The target is a bacterial polysaccharide biosynthesis protein CapD-like domain-containing protein.

Target sequence: MILPWWPPPPNGWWTRGTCCLRRRSKGSIGVPESFDLLDREPISFGGNPAFFCGQDVLVTGAAGTIGSALVRALRTAGVSVCGVDRRSADEVDSQGDLCDAAFLRGVLAGHSVIFHAAALKHVDRAELDPDLAWRINRDLVRDICDARQLGSRLLFVSTDKAAFPLGVMGQSKREAEGIVQGNGEQGPALVVRFPNILGSSDSVLPIWANQMSSDQPLTLTDPEATRWFLTESEAIDLLLAVCARGESGGIHVPQLGDSVSMADLLHRFLASHQRPDHPVKITGLRPGEKQHEVLFEHPPGRPSKISGVGLDQVDSEA

Starting minibinder: MKTFTLTDSQYEAYLNFLKSVEYIEETYKNKEQAEEYKKLLTESFIKNLKHFEDDGPPKHIVKID

All structures and outcomes here come from computation, not from experiment.

Q: Each round mutates the template, the best design so far. In the binder's second helix, H51 rests against the target's D131 and W134, hydrogen-bonds to D131, and bonds to R138 through its backbone. What does H51I do?

A: It scores far below the template. No reliable bound structure emerges, but isoleucine probably fits poorly because it has neither a flat ring for W134 nor a polar group for D131.

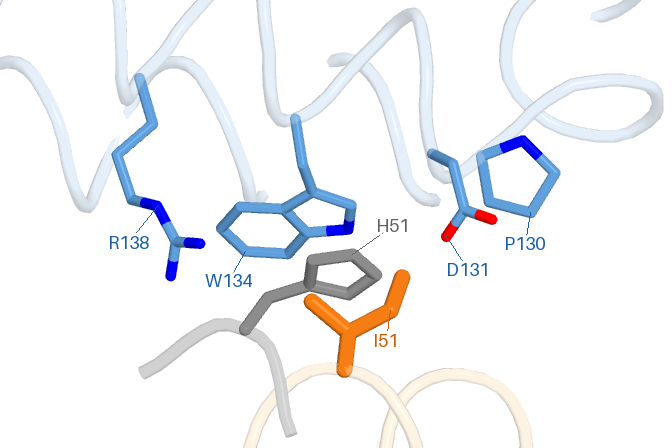
H51I near target P130, D131, W134 and R138, with the old side chain gray, the new one orange and target residues blue. Dashes in these pictures mark polar contacts in a single prediction; the description keeps to bonds found in a majority of the models.

Q: Next door, the binder's loop residue F52 lies against target W134 and E175. How does F52Q fare?

A: It scores about level. Glutamine hydrogen-bonds to E175, which may offset losing the ring. Elsewhere, binder Y23 gains contact with target K290, while binder H51 stops packing against D131.

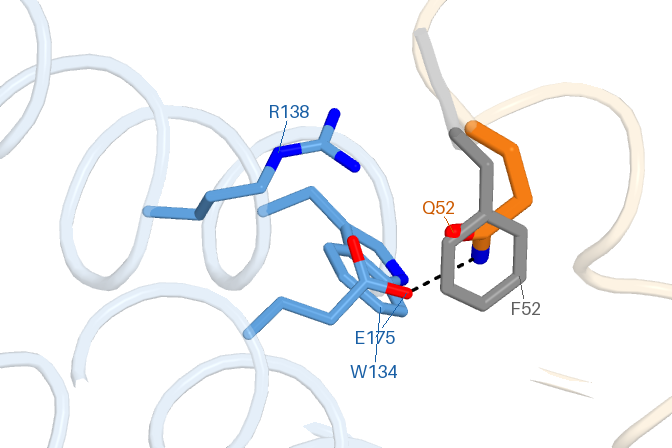
F52Q with target W134, R138 and E175.

Q: What if F52A replaces that same ring beside W134 and E175?

A: This comes out behind in the prediction, with no dependable placement. A methyl group is presumably too short to supply either the packing or a substitute hydrogen bond.

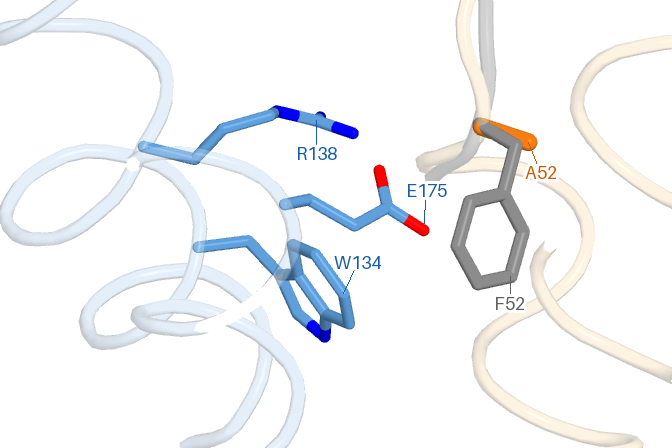
F52A with target W134, R138 and E175.

Q: In the binder's first helix, Y23 leans on target F164 and V294. What happens with Y23I?

A: It scores below the template, and its contacts are uncertain. Isoleucine is hydrophobic, but may lack the reach and broad face to cover this patch.

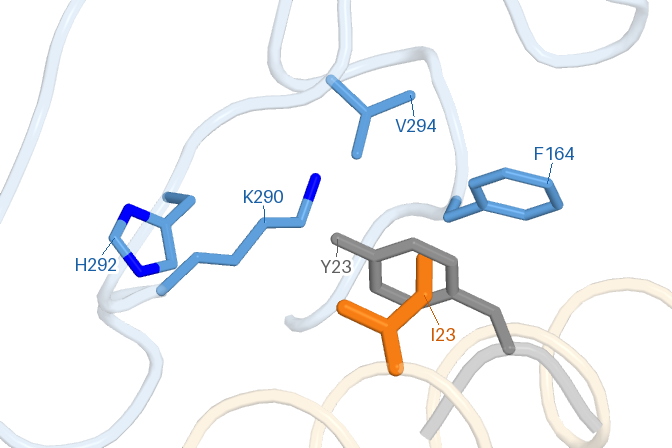
Y23I with target F164, K290, H292 and V294.

Q: On the same helix, K19 only grazes target F164 and H298. What about K19W?

A: The prediction hardly moves. Tryptophan settles against target E297 and H298, but binder I24 loses touch with target L166, so gain and loss may cancel.

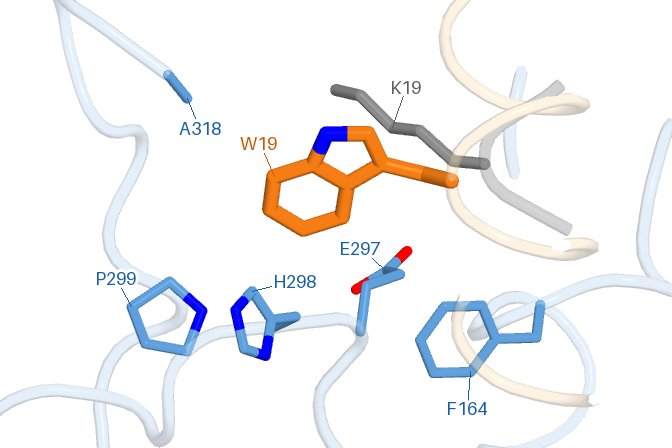
K19W with target F164, E297, H298, P299 and A318.

Q: And if K19G removes that lightly engaged side chain?

A: Again the result is about even. Glycine just brushes F164, while binder Y23 picks up target K290 and binder Y28 bonds to the backbone of target E289. Position 19 appears to tolerate very different sizes.

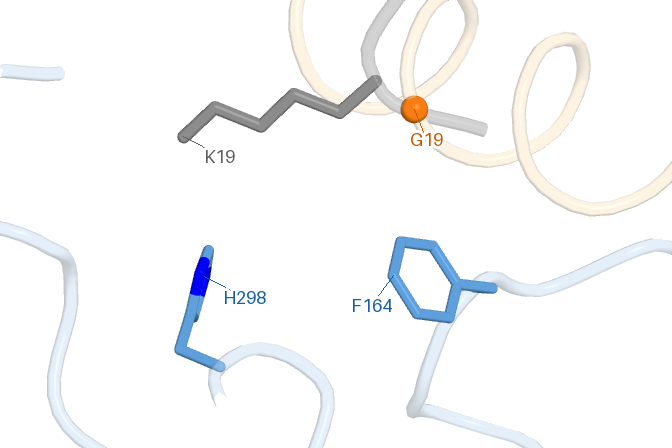
K19G with target F164 and H298.

Q: F52Y adds a hydroxyl to the binder ring that meets target W134 and E175. Where does it land?

A: It scores above the starting design and becomes the template. The ring keeps the same partners, so local contacts do not explain the gain. Distant changes may contribute: binder Y23 meets target K290, and binder Y28 touches target Q291 and bonds to the E289 backbone.

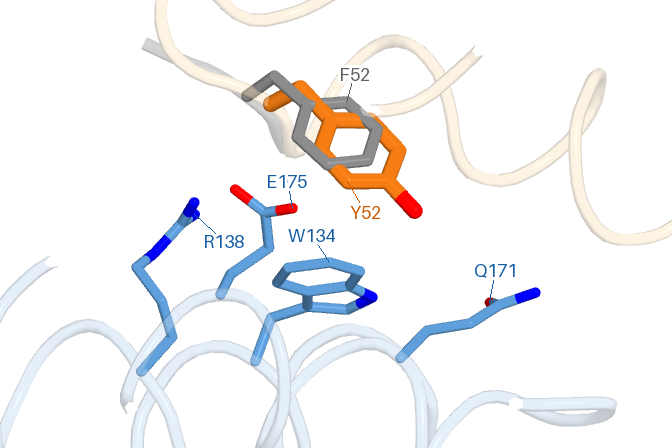
F52Y with target W134, R138, Q171 and E175.

Q: S20, in the binder's first helix, hydrogen-bonds to the backbone of target P165. What follows from S20E?

A: The design comes out far behind, without a trustworthy bound arrangement. Glutamate cannot donate serine's hydrogen bond, and probably pushes bulk and charge into a tight, largely nonpolar spot.

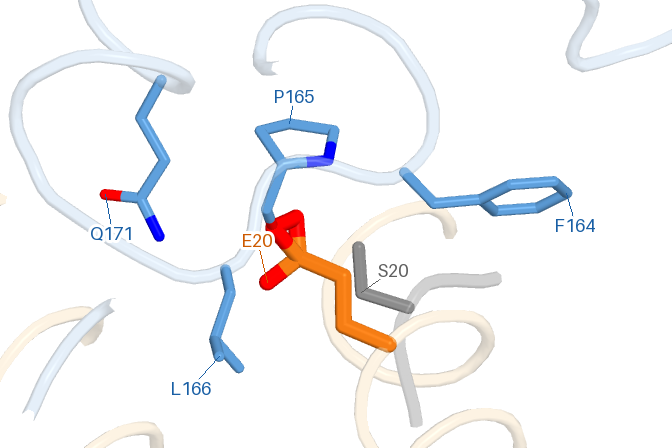
S20E with target F164, P165, L166 and Q171.

Q: How does S20V, a compact nonpolar replacement for the serine bonded to P165, compare with the template?

A: It scores below. Valine touches target F164, but the backbone bond is gone and binder K19 loses its F164 contact. Both mutations at position 20 suggest that a small hydrogen-bond donor suits it.

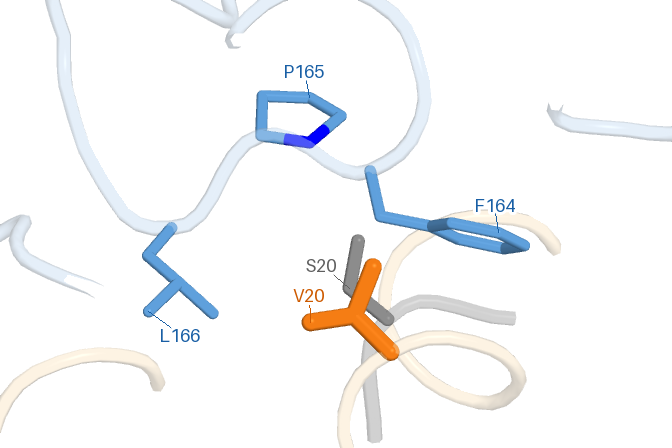
S20V with target F164, P165 and L166.

Q: In this template, K50 on the second helix scarcely reaches target D131. Does K50R change anything?

A: It finishes roughly level. Arginine forms a salt bridge with D131, but such pairs may add little where water competes for the charges.

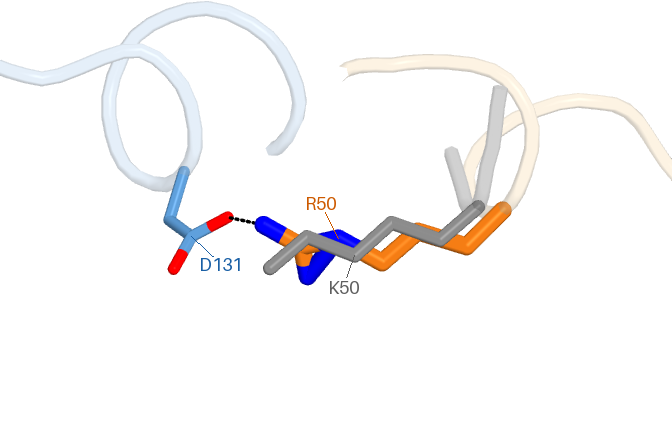
K50R with target D131.

Q: This round pairs Y37Q and H51Y in the binder's second helix. Y37 lies against target L285, while H51 engages D131, W134 and R138. What is the result?

A: The pair comes out far ahead in the prediction, and both mutations join F52Y in the template. Q37 trades the L285 contact for a hydrogen bond to the backbone of target G288. Y51 keeps histidine's contacts, adds packing against target P130, and also bonds to the D131 backbone. A larger polar ring plausibly fills this site better, but neither mutation is tested alone, so the credit cannot be divided.

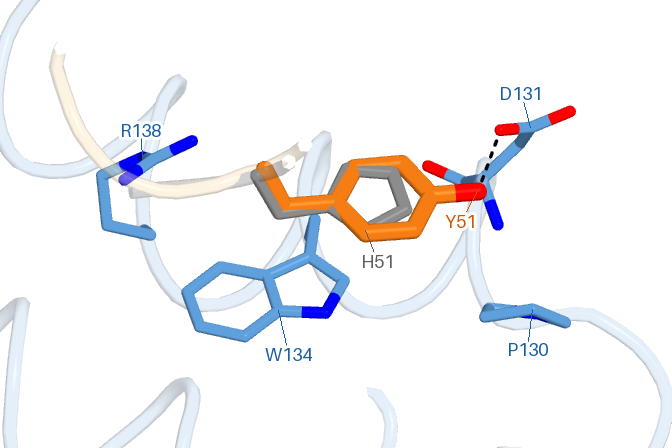
H51Y with target P130, D131, W134 and R138.

Q: The binder's loop residue Y28 hydrogen-bonds to the backbone of target E289. What does Y28F bring?

A: It scores below the template. Phenylalanine nestles against target L285 and K290, but the E289 bond disappears, as does binder Y51's bond to the D131 backbone. The hydroxyl seems worth more than the new packing.

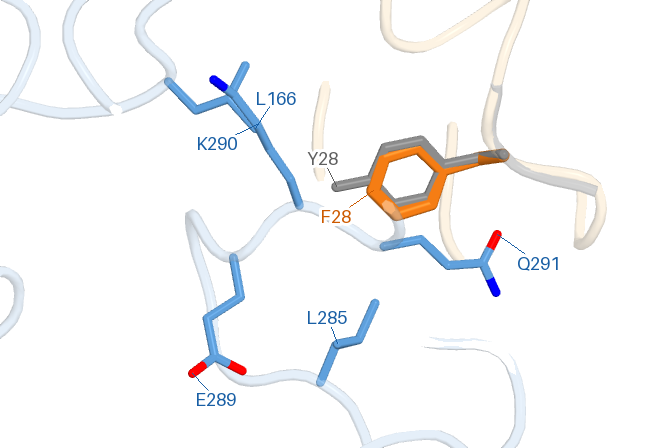
Y28F with target L166, L285, E289, K290 and Q291.

Q: N16, in the binder's first helix, hydrogen-bonds to target R174. How does N16I do?

A: It roughly ties with the template. Isoleucine packs against target P165 and R174, while binder Y23 loses target V294. Here nonpolar contact may compensate for a lost hydrogen bond.

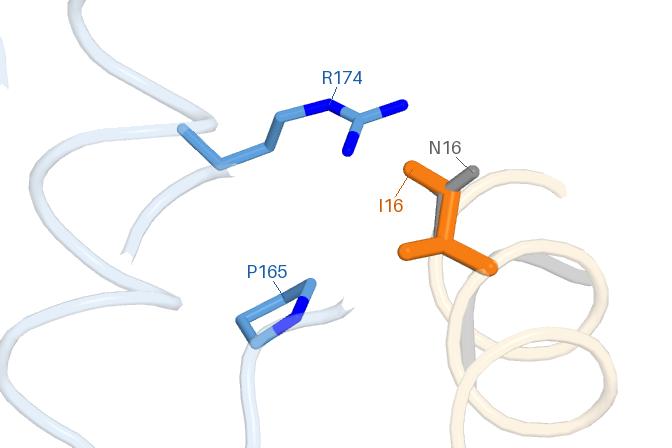
N16I with target P165 and R174.

Q: Binder Y51 contacts target P130, D131, W134 and R138, and binder Y52 meets W134 and E175. What do Y51K and Y52F do together?

A: They come out behind. Lysine makes a salt bridge with D131 and retains W134 and R138, but gives up the packing on P130 and D131 and the bond to the D131 backbone. F52 keeps tyrosine's partners. Losing the ring at 51 may matter, though Y52F also undoes an earlier gain, so either could be responsible.

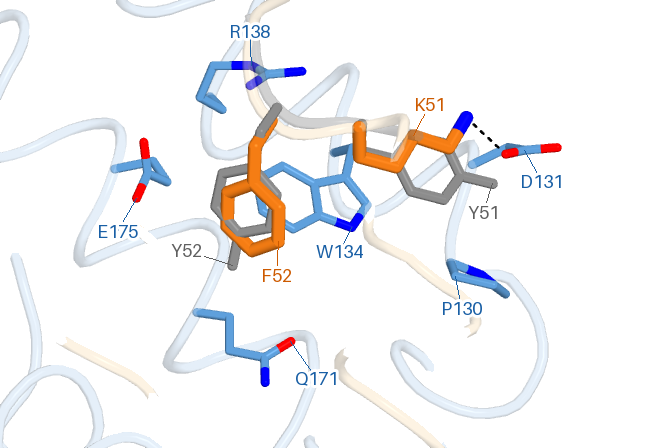
Y51K and Y52F with target P130, D131, W134, R138, Q171 and E175.

Q: Neither E26 in the binder's first helix nor I61 in its second strand has lasting contact with the target. What about E26L with I61T?

A: The design scores about the same. Both new residues also stay off the interface, which likely explains it.

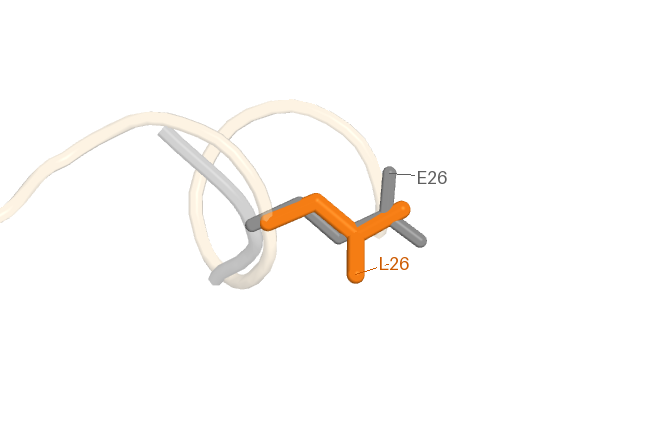
E26L, with no target residue near enough to draw.

Q: And E26L alone, at that same position away from the target?

A: It too is essentially level. Leucine finds no regular partner, and the result suggests that the previous pair was not hiding opposing effects.

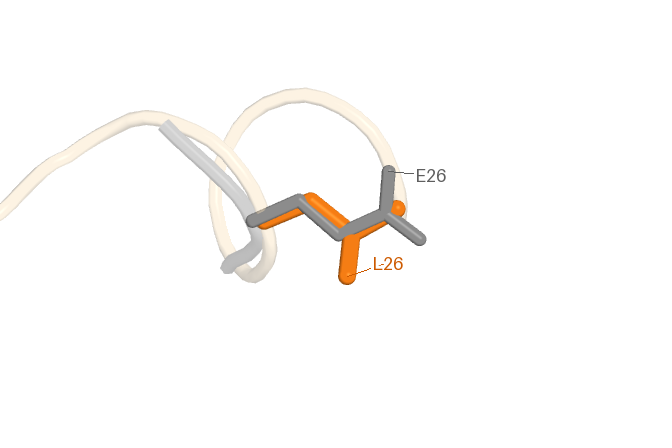
E26L alone, with no target residue within drawing range.

The best design carries Y37Q, H51Y and F52Y, and scores far above the start, with a confidently predicted interface.

Final sequence: MKTFTLTDSQYEAYLNFLKSVEYIEETYKNKEQAEEQKKLLTESFIKNLKYYEDDGPPKHIVKID

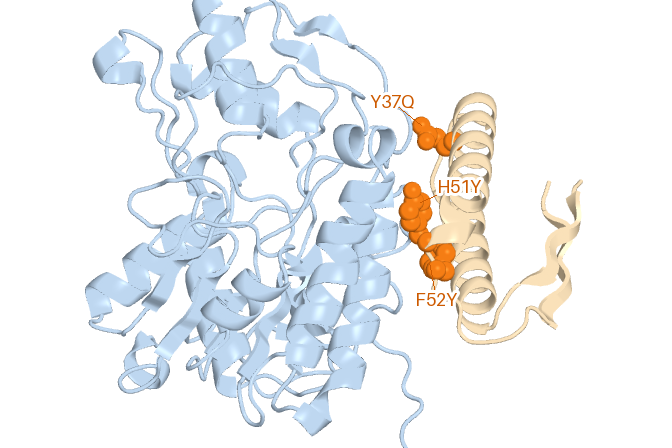
The final complex, with the target pale blue, the binder pale orange and the side chains changed by Y37Q, H51Y and F52Y as orange spheres.

What does this target want from a binder? The predictions favor polar aromatic rings at binder positions 51 and 52, where tyrosines share target W134 and reach P130, D131 and E175. They also favor hydrogen bonds to the target's backbone: a small serine at 20 for P165, tyrosine at 28 for E289 and, tested only alongside H51Y, glutamine at 37 for G288. An aromatic ring at 23 covers target F164 and V294. Binder I24, L40 and L41, never varied, supply nonpolar contact with target L166 and P287.

Binder positions 16, 19, 26, 50 and 61 tolerate the mutations tried without a predicted gain. The predictions argue against isoleucine at 23 or 51, alanine at 52, Y51K combined with Y52F, removing the hydroxyl at 28, and valine or especially glutamate at 20.